Interviewer: The target is a glutaredoxin family protein from Paraburkholderia.

Target sequence: MTKAAPLTLYARAWCHLCDDMRAALEPLLAEFGAQVEVFDVDTDPMLEARYNELVPVLVCDGVELCHYHLDEARVRAALATRVAAAS

Starting binder: PEELVRRLIRRFIREVTSEESLRRIMDEVRRILRRELPGASEEEIHRLEQRINRALQRRLRRLQQ

The two are predicted to dock like this:
């Protein structure tokens, strides 16, 4: 079976809310055995234009779960759904 | 707040020479914004920080090329 795709976090360097979201996300990733791939929006003009002041933005399978602050309930629900589908 | 963002960019743009300088600058920017806008929410401060951060990062990238 293939490993589930990582979550995507759009972020920027020197961004306090981005740092806070990454820290809050770590225990959930560990609990569900999940991974996150972090993209720096300032390295890609299309990402910068799309996500500018909105970072951090957490996405799962192309769907935004939350931005600015971690929504633990939505993240748990999304991760639980992925685990169920993978089993 | 628009004038404050422009003032902070002007104040710090010449100081951006490296990632280390940008880290120091953004810490100071947050302190100044909180002091100058004491009633602003965390999200309002964050949005202003991102505008300044983006401008200063664009400056750093140009210097590195």
């Amino acid at each position: 079976m293939t490993k589930a795709a990582p979550l995507t976090l759009y972020a920027r360097a020197w961004c306090h809310l981005c740092d806070d979201m990454r820290a809050a996300l770590e225990p959930l990733l560990a609990e569900f055995g999940a991974q996150v791939e972090v993209f720096d929006v300032d390295t890609d003009p299309m990402l910068e234009a799309r996500y500018n002041e909105l970072v951090p933005v957490l996405v799962c399978d192309g769907v935004e779960l939350c931005h600015y602050h971690l929504d633990e309930a939505r993240v748990r629900a999304a991760l639980a759904t992925r685990v169920a589908a993978a089993s | 707040p628009e004038e404050l963002v422009r003032r902070l960019i002007r104040r710090f743009i010449r100081e951006v020479t490296s990632e280390e300088s940008l880290r120091r600058i953004m810490d100071e920017v947050r302190r100044i914004l909180r002091r100058e806008l004491p009633g602003a929410s965390e999200e309002e401060i964050h949005r202003l920080e991102q505008r300044i951060n983006r401008a200063l990062q664009r400056r750093l990238r140009r210097l590195q090329q």

Designer: All structures and outcomes here are computer predictions, not measurements.

Interviewer: The first step is Q50D/R58K. Binder Gln50 hydrogen-bonds to target Arg12 and rests against Glu53, while binder Arg58 forms a salt bridge with target Glu48. What happens?

Designer: Computed binding goes down, so the starting design remains the parent. The variant has no reliable placement on the target. Aspartate near the target's Glu53 may be repelled, but either mutation could be responsible.

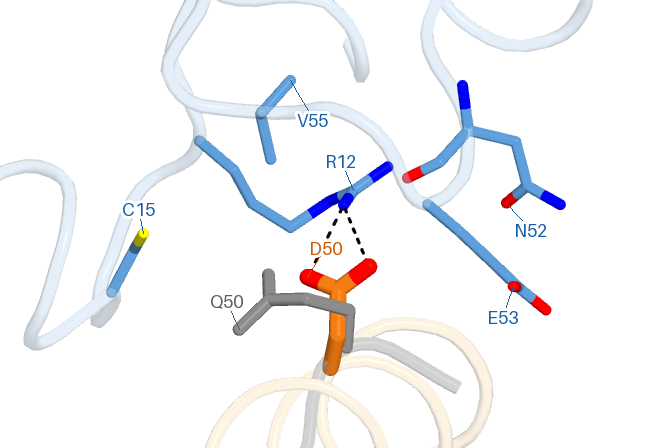
Q50D near target Arg12 and Glu53, with the old side chain gray, the new one orange and target residues blue. Throughout, dashed lines are the polar contacts of just the one model drawn; the text follows the consensus of the predictions, so the two can differ.

Interviewer: What about H46W? Binder His46, in helix 3, lies against target Leu17 and Tyr68 and hydrogen-bonds to the Val55 backbone.

Designer: It is predicted to weaken binding and is dropped. Tryptophan keeps those contacts and reaches target Cys15 and His16, but binder Met26 and Gln50 lose packing. The larger ring probably unsettles the surrounding interface.

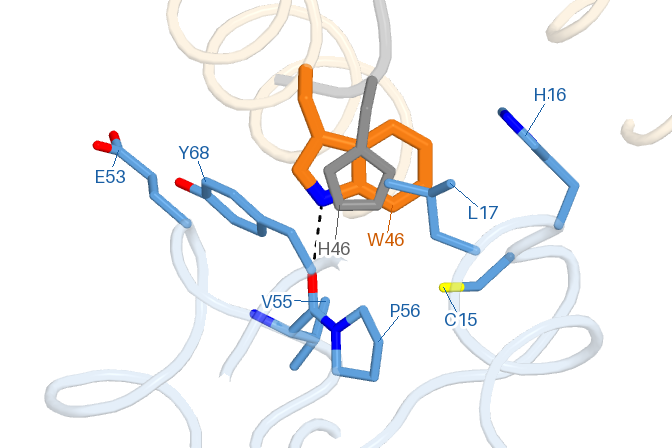
H46W among target Leu17, Val55 and Tyr68.

Interviewer: And D27L, in helix 2, where the binder's aspartate has no lasting target contact?

Designer: It is predicted to be harmless, with no real gain, so the parent stays. Leucine finds no steady partner either.

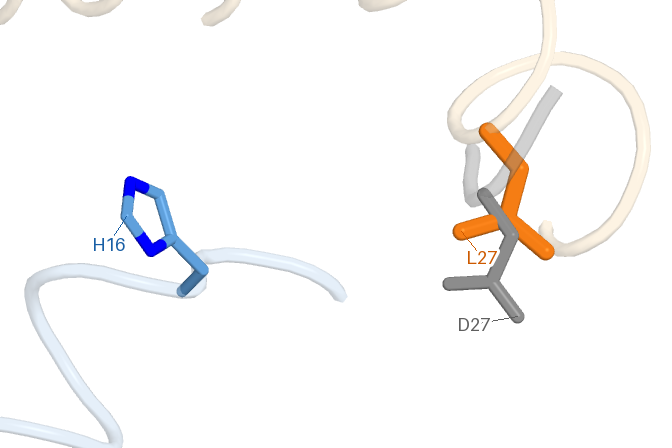
D27L with target His16.

Interviewer: Binder Gln57, in helix 3, touches and hydrogen-bonds to target Asp42. How does Q57R fare?

Designer: Predicted affinity increases, and this becomes the parent. Arginine makes a salt bridge with Asp42, so complementary charge is the likely reason. Contacts with target Trp14 also shift, from binder Leu22 and Arg23 to Asp27, Arg30 and Glu49.

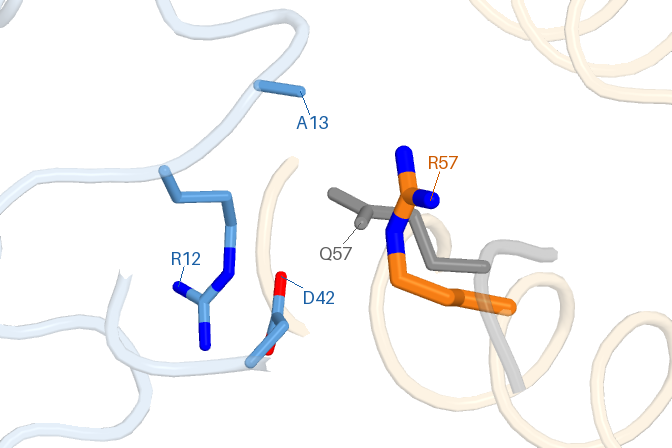
Q57R beside target Asp42.

Interviewer: Suppose H46L replaces the binder histidine that meets target Leu17, Tyr68 and the Val55 backbone.

Designer: That is expected to hurt badly, and it is discarded. No dependable bound arrangement emerges. Leucine suits greasy neighbors, but its side chain cannot make the hydrogen bond, which may matter here.

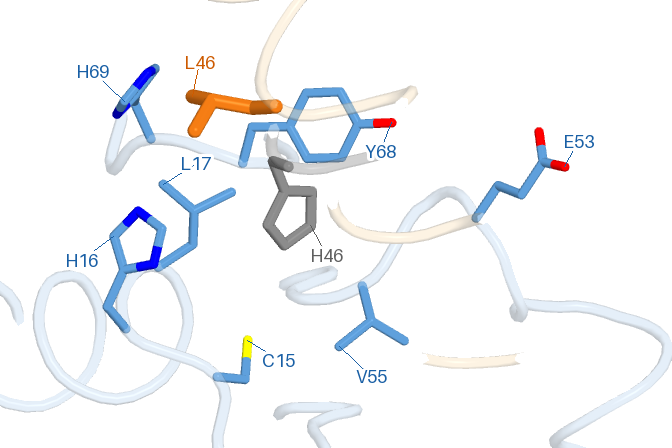
H46L near target Leu17, Val55 and Tyr68.

Interviewer: And H46E, against those same partners?

Designer: Computed binding drops steeply, again without a trustworthy pose, so histidine stays. Glutamate probably brings charge into a partly hydrophobic site and cannot donate a hydrogen bond to a backbone carbonyl.

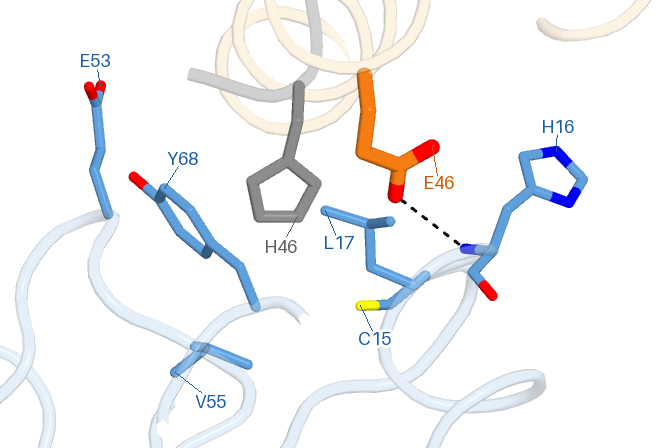
H46E with target Leu17, Val55 and Tyr68.

Interviewer: Binder Glu49, in helix 3, leans on target Trp14. What does E49Y do?

Designer: It is predicted to be very harmful and is not kept. The binder's placement becomes uncertain, so no contacts explain the loss. The bulky ring may simply not fit.

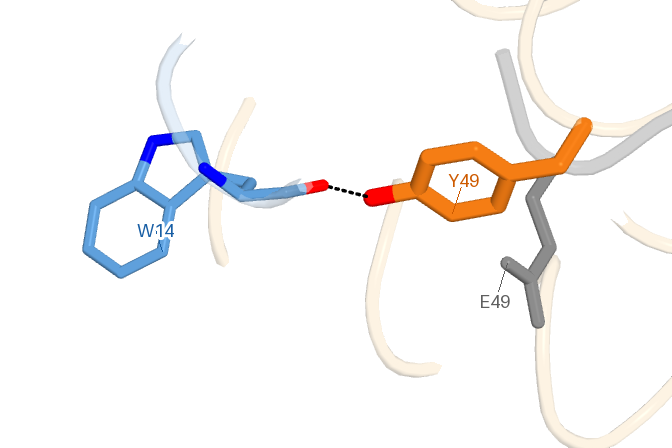
E49Y next to target Trp14.

Interviewer: Next is I45L, at a helix 3 position with no steady target contact.

Designer: This is predicted to strengthen binding and joins the parent. Leucine makes no steady contact either, but binder Glu42 stops touching target Leu17 and no longer sits near the like-charged Asp20. Relieved repulsion or leucine's greater preference for helices could explain the gain.

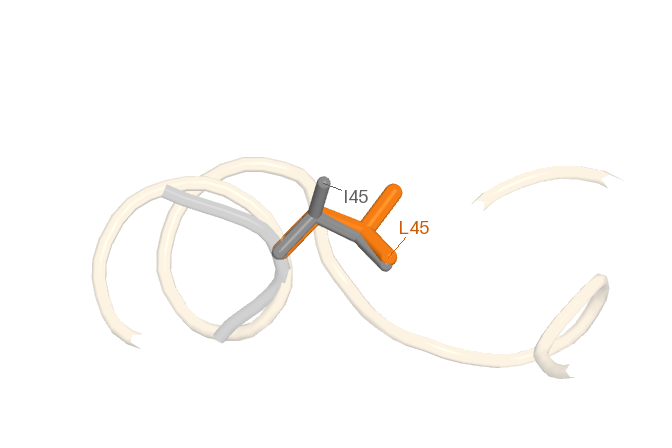
I45L, with no target residue close enough to be drawn.

Interviewer: Consider D27E/R57Y. Binder Asp27 now hydrogen-bonds to target Trp14, and binder Arg57 pairs with target Asp42.

Designer: Predicted affinity decreases sharply, leaving the parent unchanged. Glu27 has no steady partner, and Tyr57 touches Asp42 without a salt bridge. Binder Gln50 and Asn53 also lose hydrogen bonds to the target backbone. Since D27L was tolerated in an earlier parent, I suspect the lost arginine, though this pair cannot prove it.

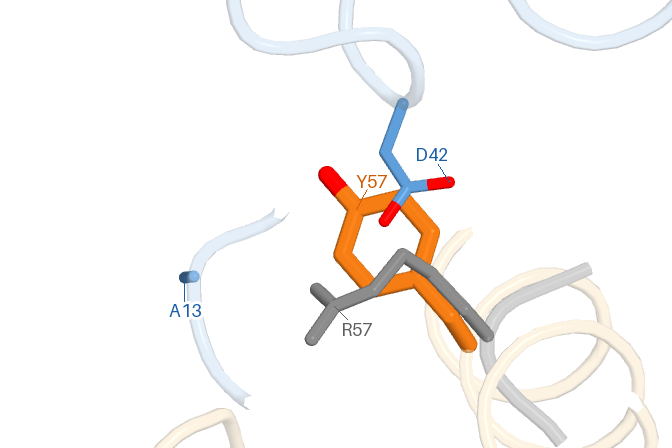
R57Y near target Ala13 and Asp42.

Interviewer: What of R23G/Q50M? Binder Arg23 only grazes target Trp14, while binder Gln50 hydrogen-bonds to the Trp14 backbone and contacts target Glu53.

Designer: The pair is predicted to be helpful, and both carry forward. Met50 nestles against target Arg12, Cys15, Glu53 and Val55, plausibly filling a partly nonpolar hollow better than glutamine. Gly23 still hardly reaches Trp14, which now meets binder Glu19 and Leu22 in place of Asp27, Arg30 and Glu49. Neither mutation can take sole credit.

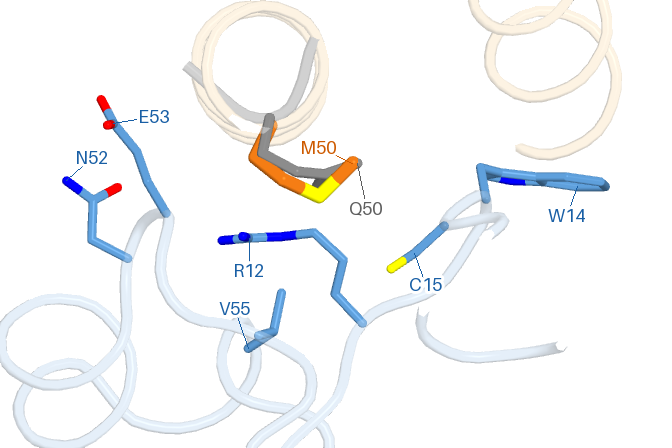
Q50M among target Arg12, Cys15, Glu53 and Val55.

Interviewer: Binder Leu22 and Met26, in helix 2, both sit against target Trp14. How about L22S/M26Q?

Designer: Computed binding goes down a long way, so both are dropped. The new residues still touch Trp14, and binder Arg57 even gains salt bridges to target Asp40 and Asp42. Polar side chains probably cover the indole ring less well than hydrophobic ones.

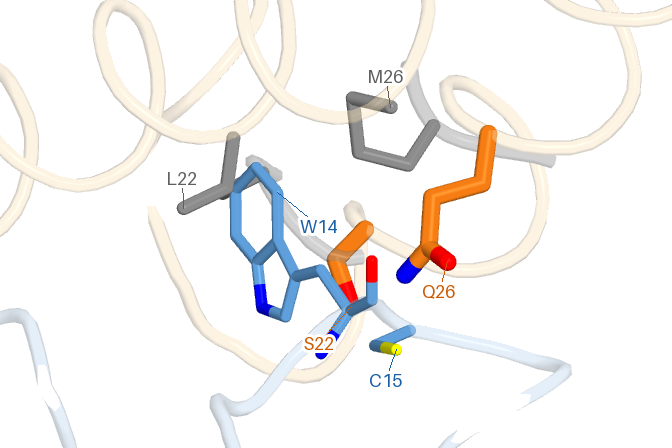
L22S/M26Q beside target Trp14 and Cys15.

Interviewer: Then G23R/R57M. Binder Gly23 is at the fringe of target Trp14, and binder Arg57 rests on target Asp42.

Designer: This is predicted to weaken binding greatly, and the parent stands. Arg23 contacts Trp14, but binder Glu19 and Met26 lose their hold on it, while Met57 only brushes Asp42 and the nearby loop. Crowding at Trp14, the missing charge at 57, or both may be responsible.

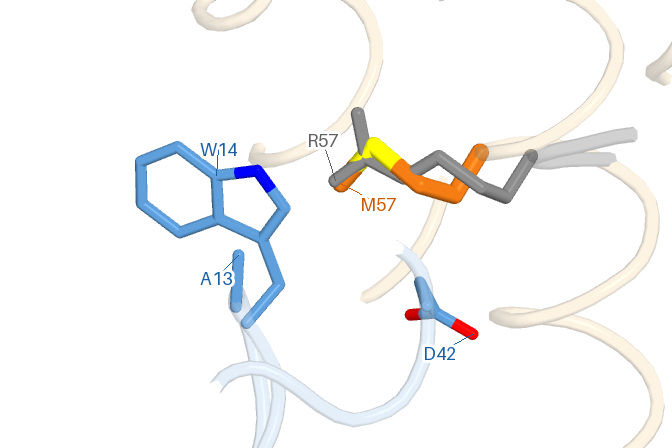
R57M near target Ala13, Trp14 and Asp42.

Interviewer: And L22F/R61L? Binder Leu22 contacts target Trp14, and binder Arg61, late in helix 3, hydrogen-bonds to the target's Asp42 backbone.

Designer: The pair is expected to hurt and is set aside. Phe22 still meets Trp14, and Leu61 touches Asp42 without the hydrogen bond. Binder Glu19 loses its bond to Trp14, and binder Arg51 its salt bridge to target Glu53. These losses apparently outweigh Arg57's new salt bridges to Asp40 and Asp42.

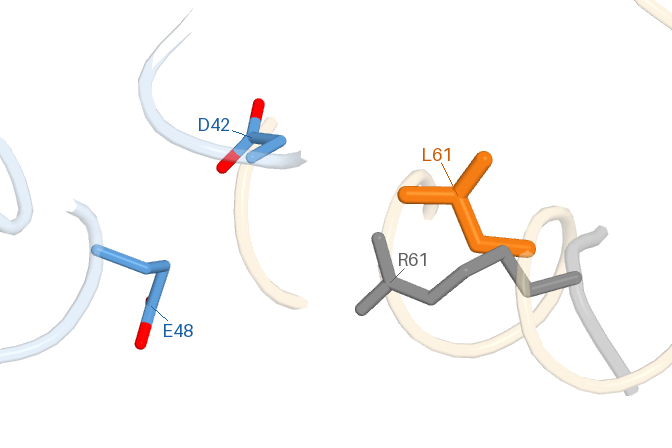
R61L with target Asp42 and Glu48.

Interviewer: Now P1S/E42V. Binder Pro1, at the tip of the chain, has no steady target contact, and binder Glu42 only skims target Leu17 and His69.

Designer: Predicted affinity increases, making this the parent. Ser1 has no steady partner and Val42 remains just as peripheral, so the contacts don't explain it. Removing an acid near Leu17 might help, but the mutations are not separated.

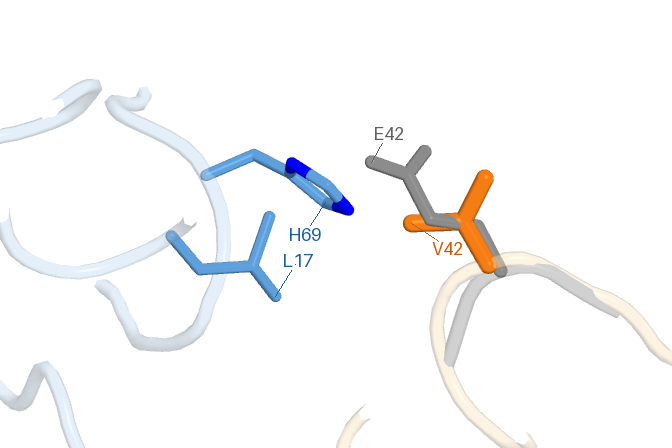
E42V near target Leu17 and His69.

Interviewer: What about D27N/H46M? Binder Asp27 lightly touches target His16, and binder His46 still engages target Leu17, Tyr68 and the Val55 backbone.

Designer: Computed binding falls heavily, and neither is kept. The complex has no convincing pose. Given the other replacements at 46, losing histidine is the likelier cause, although Asn27 may contribute.

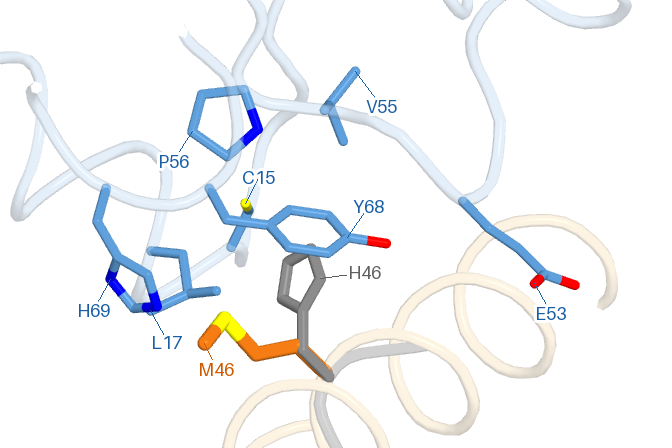
H46M, laid onto the parent's pose, near target Leu17, Val55 and Tyr68.

Interviewer: And R57I/R58Y? Binder Arg57 lies on target Asp42, and binder Arg58 forms its salt bridge with target Glu48.

Designer: They are predicted to be strongly harmful and are dropped. Ile57 still touches Asp42, but Tyr58 has no steady partner, and binder Glu19, Asn53 and Arg54 lose contacts. Removing positive charge opposite an acidic surface is the probable cost.

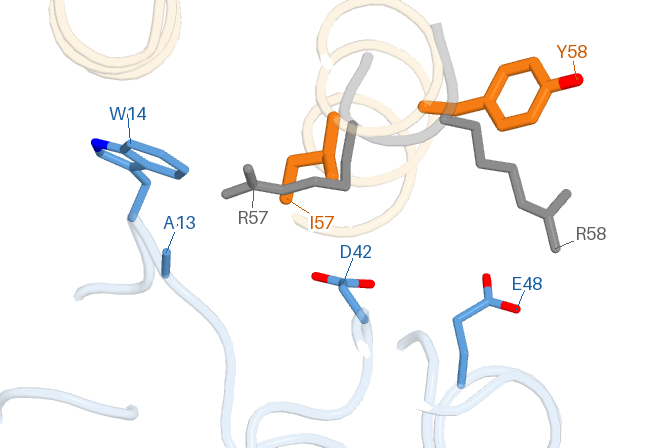
R57I/R58Y with target Asp42 and Glu48.

Interviewer: Which design comes out best?

Designer: The one carrying P1S/R23G/E42V/I45L/Q50M/Q57R. Its modelled interface is confident, and its predicted binding is far better than the starting design's.

Final binder: SEELVRRLIRRFIREVTSEESLGRIMDEVRRILRRELPGASVEELHRLEMRINRALRRRLRRLQQ

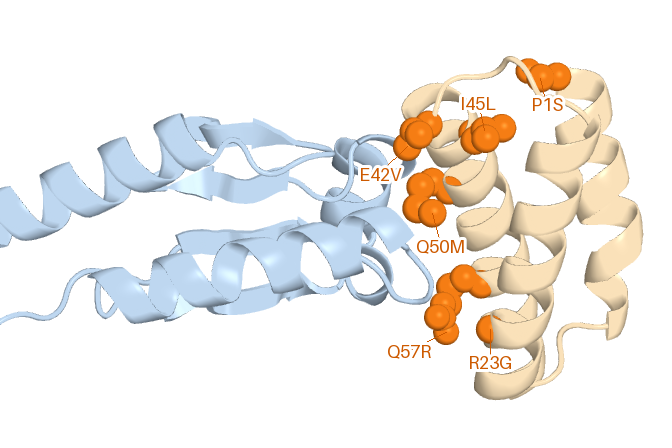
The final complex, with the target pale blue, the binder pale orange and side chains that differ from the start as orange spheres.

Interviewer: So what does this target want from a binder?

Designer: The predictions favor an interface carried mainly by helix 3. Binder His46 packs against target Leu17 and Tyr68 while hydrogen-bonding to the Val55 backbone, and no replacement tried matches it. Methionine at 50, introduced alongside Gly23, appears to suit the surface formed by target Arg12, Cys15 and Val55. Binder Asn53 hydrogen-bonds to the backbone of target Ala13 and Trp14, though it is never varied.

They also favor positive side chains facing the target's acids: binder Arg51 at Glu53, Arg54 and Arg58 at Glu48, and Arg57 and Arg61 at Asp42. Only at 57 is arginine's benefit isolated. On helix 2, hydrophobic Leu22 and Met26 cover target Trp14, with Glu19 adding a hydrogen bond.

The things to avoid are replacing His46, putting tyrosine at 49, making 22 and 26 polar together, and trading the arginines at 57, 58 and 61 for uncharged residues, though that last warning rests mostly on paired mutations. Extra contacts alone do not ensure better predicted binding.